# Mutating a minibinder against homoserine dehydrogenase

Target, homoserine dehydrogenase from Pseudomonadota: MTVVKSVSIADIAIVGLGDVGTRFLEEMLRLKDRGIRIVSVAETEDTPGRRLAAEQGIPLKTLDEIVAKGHTVDVIFDLTGSLSLRRMLREKMIETGNRHTIIAPETMARLLWAVVTDEVLDDAGHVRGY

Starting binder: SAEEEAMRRRYEEALRAQLEIIAEDRLEQAGGGDPELAEELRRKSEAALERFREDWREHGEDYQ

Backbone model:
């Protein structure tokens, strides 16, 4: 089967490319042939993840730009750890009428990451999100 | 509320779909045809889904 959209969830954006976001980007890039496509990233600082995204040709966008494209973005992973930024994303979704996109918290990304990495999950490091 | 439950289901469906993609990738990397790895990945995926449900119950306001 060669129809990408029929097997994927499948266009994602990553907001925040600090330590967690960079690692998540690395893992999600391994899945590009399986129907997960990273369509944009948002990061204000010069981090390893931001440089990696640029290397891969992934557009760097503002939060407004990501939300405005909501019908083409299925999941936004908010990996900033900022409650205020998460609420701002929610408000922008309302303002733009975007009823399609899901804003996934860091907890969700960490749960995915735990399965991908096959690492022993310790309760001290992941109790809040895992 | 009914709206909160609908939102939870959307998040859970997205998590489940991504876990399935990850499990398939891991099995392919291991060469395929490894039923013990497949069972372990299924167990890890279900544990992750249950952990998400617990997190939603405890911190659902933070998702919204």
């Amino acid at each position: 089967m060669t129809v990408v959209k029929s097997v994927s969830i499948a266009d994602i954006a990553i907001v925040g490319l600090g330590d967690v976001g960079t690692r998540f980007l690395e893992e999600m890039l391994r899945l590009k042939d399986r129907g997960i496509r990273i369509v944009s990233v948002a990061e204000t600082e010069d981090t390893p993840g931001r440089r990696l995204a640029a290397e891969q040709g992934i557009p760097l966008k503002t939060l407004d730009e990501i939300v405005a494209k909501g019908h083409t973005v299925d999941v936004i992973f908010d990996l900033t750890g900022s409650l205020s930024l998460r609420r701002m994303l929610r408000e922008k979704m309302i303002e733009t009428g975007n009823r399609h996109t899901i804003i996934a918290p860091e907890t969700m990304a960490r749960l995915l990451w735990a399965v991908v990495t096959d690492e022993v999950l310790d309760d001290a490091g992941h109790v809040r999100g895992y | 509320s009914a709206e909160e439950e609908a939102m939870r289901r959307r998040y859970e469906e997205a998590l489940r779909a991504q876990l399935e993609i990850i499990a398939e990738d891991r099995l392919e990397q291991a060469g395929g045809g490894d039923p013990e790895l497949a069972e372990e990945l299924r167990r890890k995926s279900e544990a992750a889904l249950e952990r998400f449900r617990e997190d939603w119950r405890e911190h659902g306001e933070d998702y919204q």

All structures and outcomes here come from computed predictions of the interface, not from measurements of binding.

## The binder's two helices and terminal loop

What happens with Leu15→Trp and Glu24→Trp, both in binder helix 1? The starting design has no reliably modelled position on the target, so neither old residue has assignable contacts. The variant underperforms in silico and is also unplaced. The parent, meaning the best design so far, remains the starting sequence.

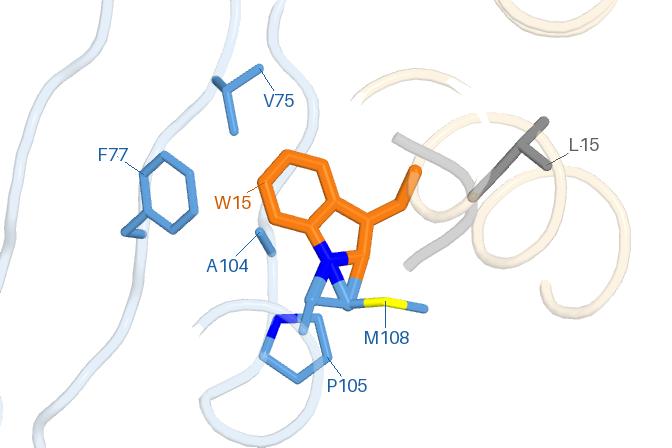
Leu15→Trp, with the old binder overlaid on the new pose, shows the old side chain in gray, the new in orange, and target Val75, Phe77 and Met108 in blue. The close-ups each come from a single predicted structure, whose polar contacts are dashed; the text follows the consensus of the predictions, so the two can differ.

How does Leu15→Glu in helix 1 fare alongside Lys44→Met in helix 2? The partners of both old residues are unknown. The pair is predicted to impair binding and is dropped. Charging a hydrophobic position may be costly, but no dependable complex emerges to support that idea.

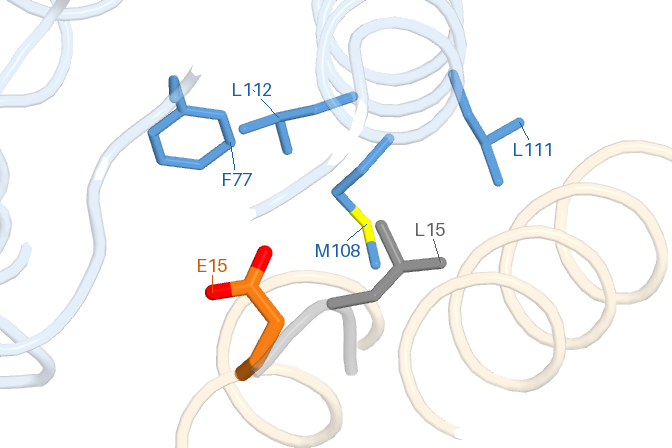
Leu15→Glu is shown with target Phe77, Met108, Leu111 and Leu112.

What about Ala17→Ile in helix 1 with Tyr63→Leu in the terminal loop, two more sites without known contacts? Predicted affinity decreases, and the parent stays. The two branched hydrophobic side chains leave the binder's placement uncertain, so contacts cannot explain the decline.

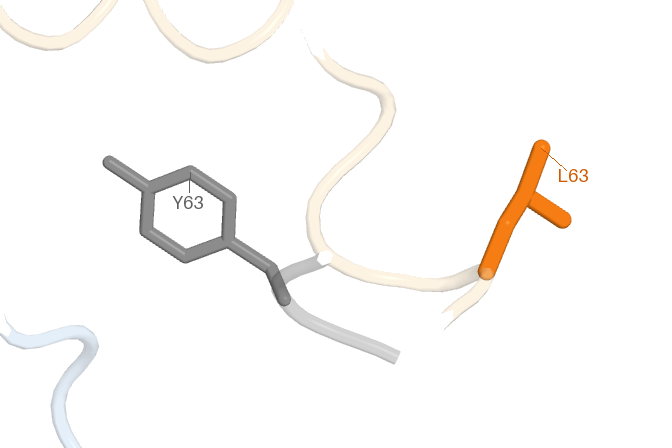
Tyr63→Leu is shown with the old binder overlaid on the new pose and no target residue near enough to draw.

What follows from Met7→Ser in helix 1 and Asp55→His in helix 2? Neither old side chain can be located against the target. The prediction is essentially unchanged, and neither mutation is kept. Shortening one side chain and removing the other's negative charge still yields no clear binding mode.

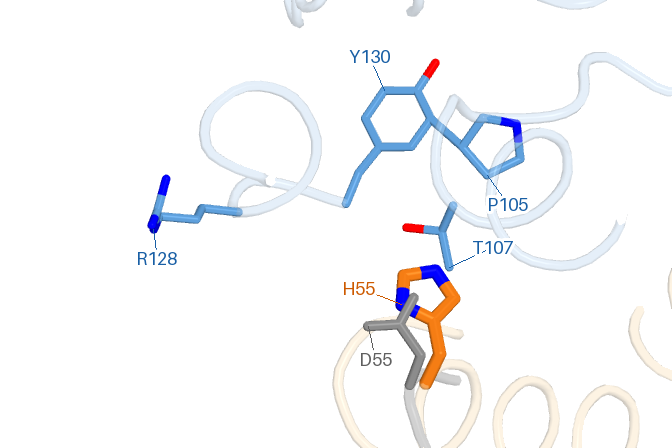
Asp55→His appears with target Pro105, Thr107, Arg128 and Tyr130.

How does the binder respond to Arg26→Phe in helix 1 and Lys44→Ala in helix 2? Both remove positive charges whose partners are undefined. The combination is computed to be unfavorable and is discarded, with no trustworthy structure to show why.

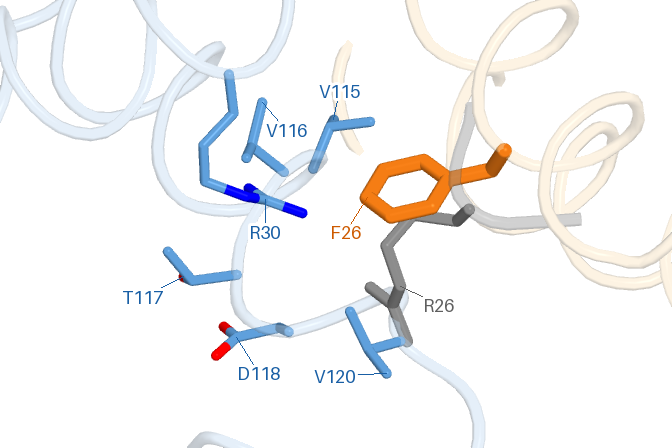
Arg26→Phe is drawn with target Arg30, Val115, Val116 and Asp118.

What if two tyrosines of uncertain role change together, through Tyr11→Ile in helix 1 and Tyr63→Leu in the loop? This is expected to hurt, so the parent stands. Both sites lose an aromatic ring and a hydroxyl, but with the complex unresolved, neither loss can be singled out.

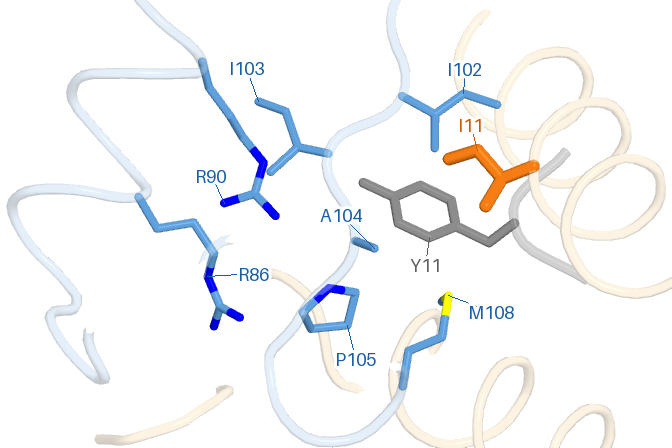
Tyr11→Ile appears with target Ile102, Ile103, Pro105 and Met108.

What do Ala48→Val and Asp55→Pro do in helix 2, where contacts are likewise undetermined? The variant underperforms the parent in silico and is set aside, still without a settled position. Proline lacks the backbone NH used in helical hydrogen bonds, and valine favors helices less than alanine, so a weakened helix is plausible.

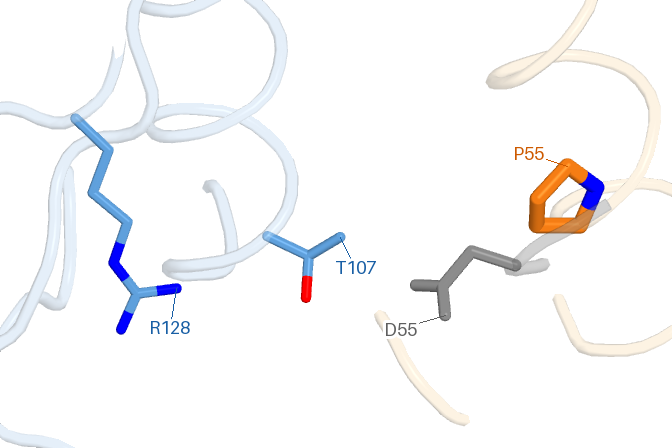
Asp55→Pro is shown with target Thr107 and Arg128.

## Along helix 1, with sites beyond it

How do the neighboring helix 1 mutations Ile21→Glu and Ile22→Val compare with the parent? Neither isoleucine has established partners. Predicted affinity stays about level, and the parent is retained. Since both designs dock ambiguously, this says little about whether a formed interface would tolerate the charge or the smaller side chain.

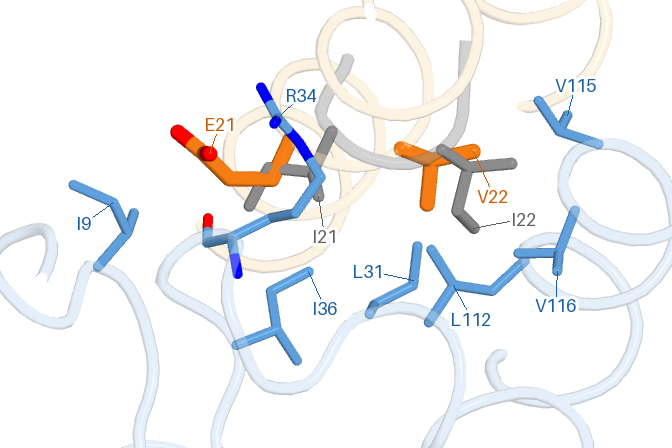
Ile21→Glu and Ile22→Val appear with target Leu31, Arg34, Leu112 and Val116.

What comes of Leu15→Val in helix 1 and Phe52→Val in helix 2? What the original residues touch on the target is unclear. The pair is predicted to impair binding and is not kept. Smaller, β-branched side chains might loosen the binder's own fold, though no credible interface is available to inspect.

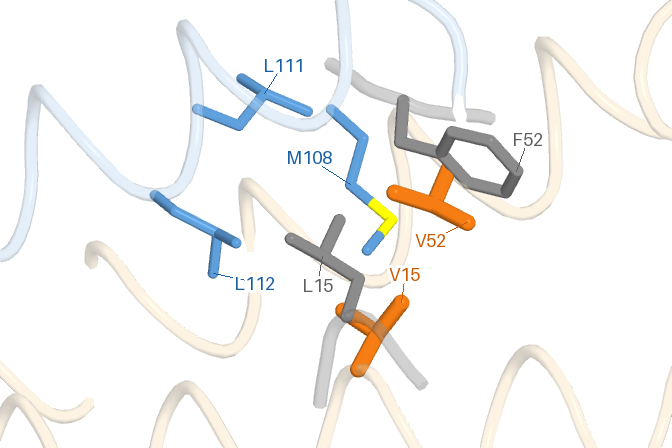
Leu15→Val and Phe52→Val are drawn with target Met108, Leu111 and Leu112.

Where do Ile22→Phe in helix 1 and Tyr63→Asn in the loop lead, again from undefined contacts? Predicted affinity falls, leaving the parent in place. One site gains a ring and the other loses one, but the docking stays too doubtful to supply a reason.

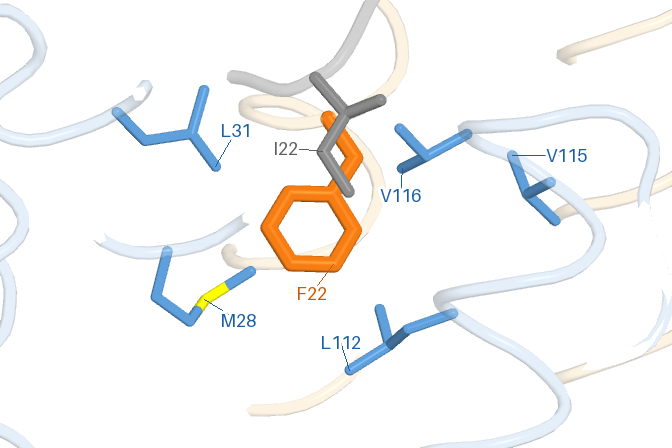
Ile22→Phe is shown with target Met28, Leu31, Leu112 and Val116.

What is the effect of Arg10→Ala and Gln29→Ala, which trim two long polar residues of helix 1 with no identified partners? The change is computed to be unfavorable and is dropped. Although alanine generally suits helices, these substitutions bring no definite placement on the target.

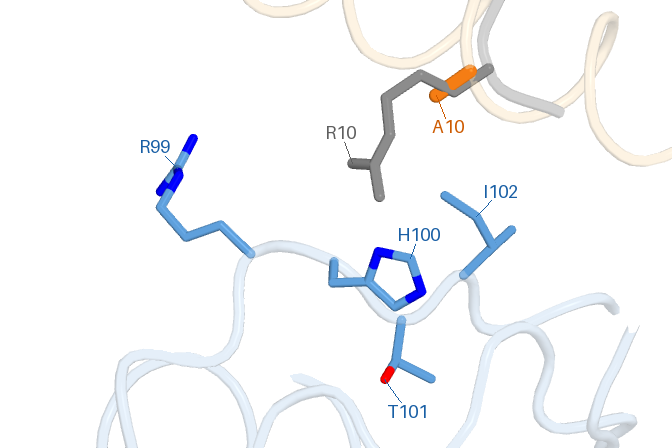
Arg10→Ala appears with target Arg99, His100, Thr101 and Ile102.

How does the design fare with Tyr11→His in helix 1 and Asp55→His in helix 2? The old contacts cannot be assigned at either site. Together the mutations are expected to hurt, and the parent is unchanged. The variant's contacts are equally uncertain, leaving the result unexplained.

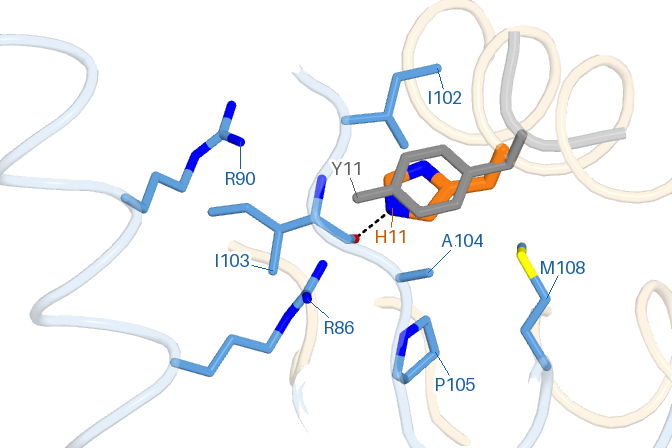
Tyr11→His is drawn with target Arg86, Ile102, Ile103 and Met108.

What results from Ile21→Tyr in helix 1 and Lys44→Thr in helix 2, whose surroundings in the complex are unknown? This variant underperforms in silico and is rejected. Threonine's modest helix preference could contribute, but the model again offers no firm arrangement of the two proteins.

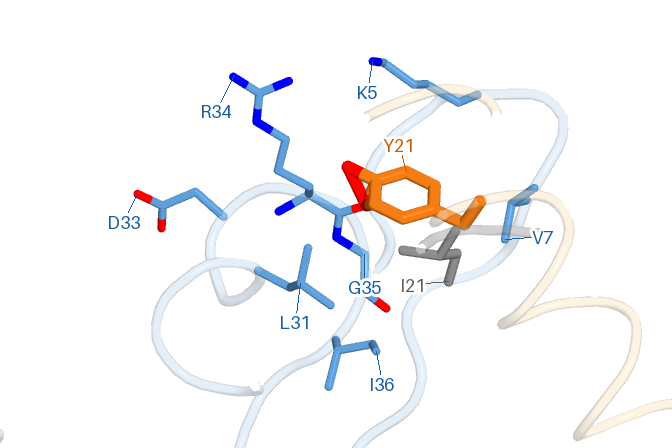
Ile21→Tyr appears with target Val7, Leu31, Arg34 and Ile36.

What happens when Tyr11→His is paired with Gln18→His, two turns along helix 1? Neither old residue has defined contacts. Predicted affinity increases greatly, and this variant becomes the parent.

The binder now takes a well-defined position. Its His11 rests against target Ile102 and Met108 and hydrogen-bonds to the backbone of Ile103, a strand residue. Its His18 lies against target Ile36 and Leu112. Compact rings that combine packing with hydrogen bonding plausibly suit these sites. His11 also appears in the unfavorable pairing with His55, so His18 or the combination may matter, but neither mutation is tested alone.

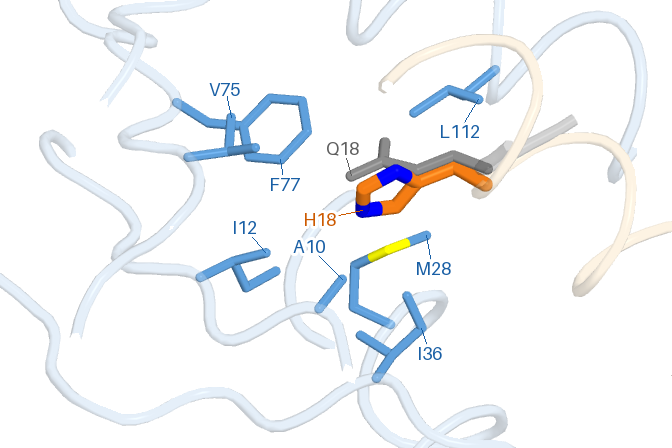
Gln18→His is shown with target Ile12, Ile36, Phe77 and Leu112.

## The hydrophobic face and its charged rim

How does this parent take Tyr11's successor being changed, with His11→Trp and Asp25→Glu in helix 1? His11 contacts target Ile102, Ile103 and Met108, while Asp25 touches target Leu31 and forms salt bridges with Arg30 and Arg34. The pair is predicted to impair binding severely and is discarded. The defined placement disappears. Tryptophan may be too bulky beside the target's strand, although the longer acid could share responsibility.

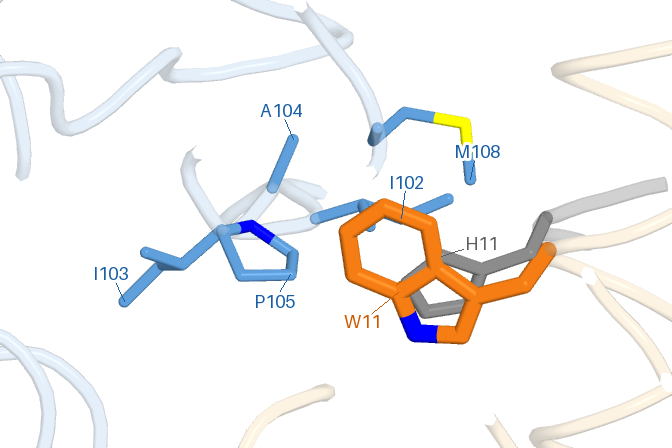
His11→Trp appears with target Ile102, Ile103, Pro105 and Met108.

What if Asp25→Glu comes instead with Ser45→Asn in helix 2? Asp25 bridges the two target arginines, whereas Ser45 only grazes target Val115. Predicted affinity decreases, so the parent stays.

Glu25 keeps target Leu31 and Arg34 but loses Arg30, and Asn45 remains peripheral. Binder Asp55 also loses a salt bridge to target Arg128. These losses may outweigh a new contact between binder Arg10 and target His100, and relief of a like-charge approach between binder Glu40 and target Asp118.

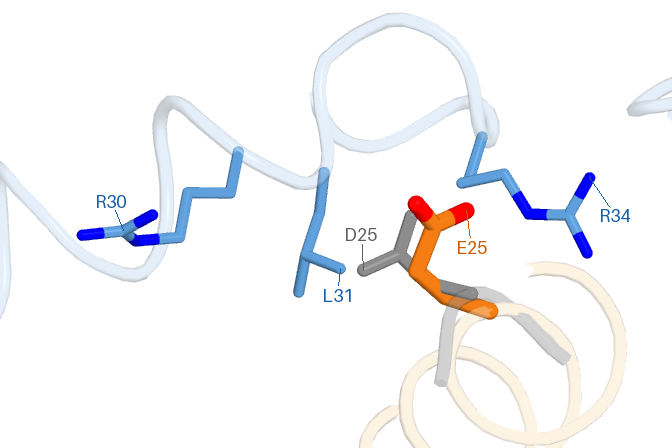
Asp25→Glu is drawn with target Arg30, Leu31 and Arg34.

How do Leu19→Phe and Arg26→Val in helix 1 perform? Leu19 sits against target Leu112 and Val115, and Arg26 hydrogen-bonds to the backbone of target Val115 and Val116. The variant is computed to be strongly unfavorable and is not kept.

Phe19 adds target Leu111 to its contacts, but Val26 merely brushes target Val116, and the bridge from binder Asp55 to target Arg128 is lost. Valine cannot replace arginine's hydrogen bonds at the end of the target helix, and phenylalanine may crowd that helix.

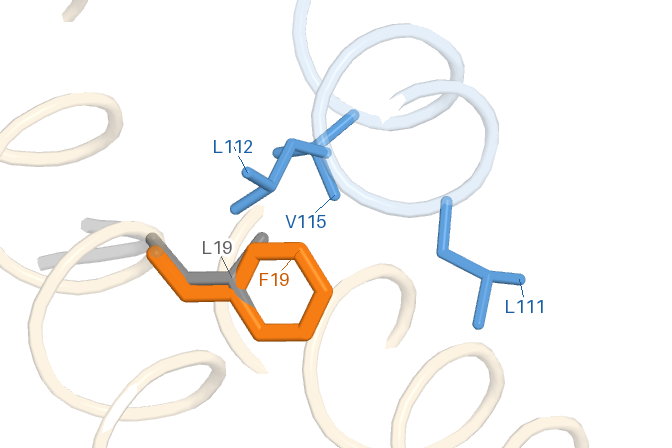
Leu19→Phe appears with target Leu111, Leu112 and Val115.

What does Leu19→Phe do in combination with Asp25→Glu? In the parent, Leu19 meets target Leu112 and Val115, and Asp25 meets target Arg30, Leu31 and Arg34. The variant underperforms in silico by a wide margin, and both mutations are dropped.

Phe19 again reaches target Leu111, while Glu25 gives up target Arg30. Binder His18 loses target Ile36, and binder Asp55 loses target Arg128. The decline exceeds that of Glu25 with Asn45, suggesting that the larger ring disturbs the fit, though it is never tested alone.

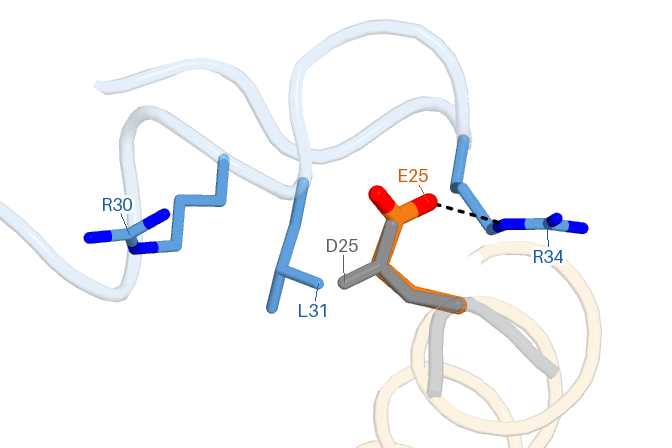
Asp25→Glu is shown beside target Arg30, Leu31 and Arg34.

What do Ile21→Val in helix 1 and Tyr63→Trp in the loop bring? Ile21 lies against target Leu31, Arg34 and Ile36, and Tyr63 against target Pro105. The pair is predicted to improve binding, and both mutations are carried forward.

Val21 keeps those neighbors and adds target Ile9. Trp63 spreads across target Pro105, Thr107 and Met108, and its backbone hydrogen-bonds to target Arg86. Binder Leu15 gains target Leu111 and binder His18 gains target Phe77, while binder Asp55 loses target Thr107. The indole may cover more surface while valine lets the helix settle closer, but their contributions cannot be separated.

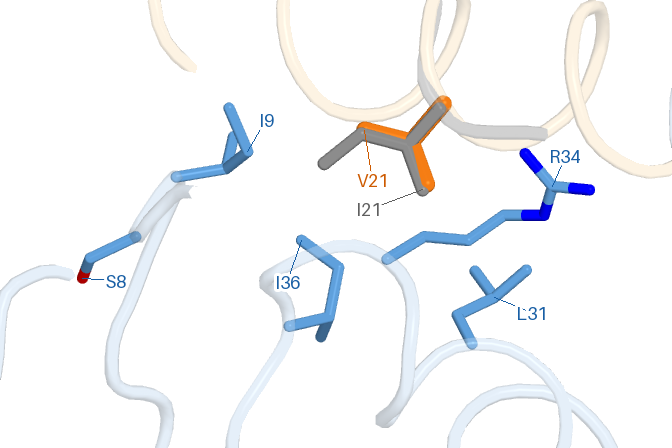
Ile21→Val is drawn with target Ile9, Leu31, Arg34 and Ile36.

## The whole interface

The best design carries Tyr11→His, Gln18→His, Ile21→Val and Tyr63→Trp, and it far outperforms the starting binder in silico.

Its sequence is: SAEEEAMRRRHEEALRAHLEVIAEDRLEQAGGGDPELAEELRRKSEAALERFREDWREHGEDWQ

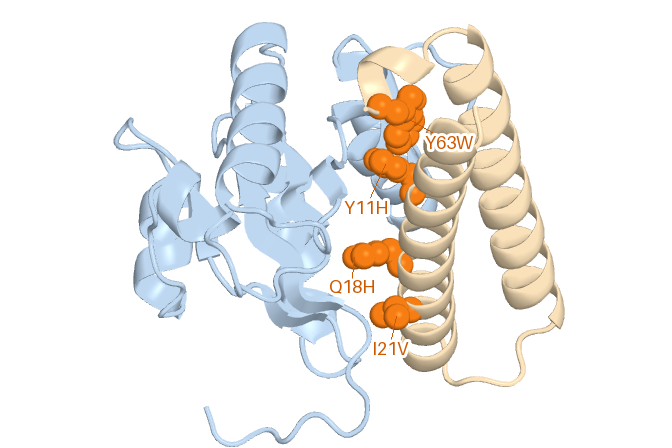
The final complex shows the target in pale blue and the binder in pale orange, with side chains that differ from the start as orange spheres.

The predictions favor a binder whose helix 1 lays medium-sized aliphatic side chains on the target's hydrophobic face. Binder Leu15, Leu19 and Ile22 cover the target helix from Met108 to Val116, while binder Val21 meets target Ile9, Leu31 and Ile36. Histidines at binder positions 11 and 18 are favored as a pair, supplying compact packing and, from His11, a hydrogen bond to the target's strand.

Around this core, the models favor a short acid at binder position 25, which joins binder Glu28 in pairing with target Arg34. Binder Arg10 and Arg26 hydrogen-bond to the target backbone at opposite ends of the patch, and helix 2 adds Lys44 and Arg51 against target Val115 and Leu111. In the binder's loop, a large aromatic at 63 is favored together with Val21, and the backbone of residues 62 to 64 engages target Arg86 and Arg90.

The predictions disfavor variants with tryptophan at binder position 11, phenylalanine at 19, glutamate at 25 or valine at 26, although each warning rests on paired mutations. Added bulk appears better suited to the terminal loop than to the contact face of helix 1.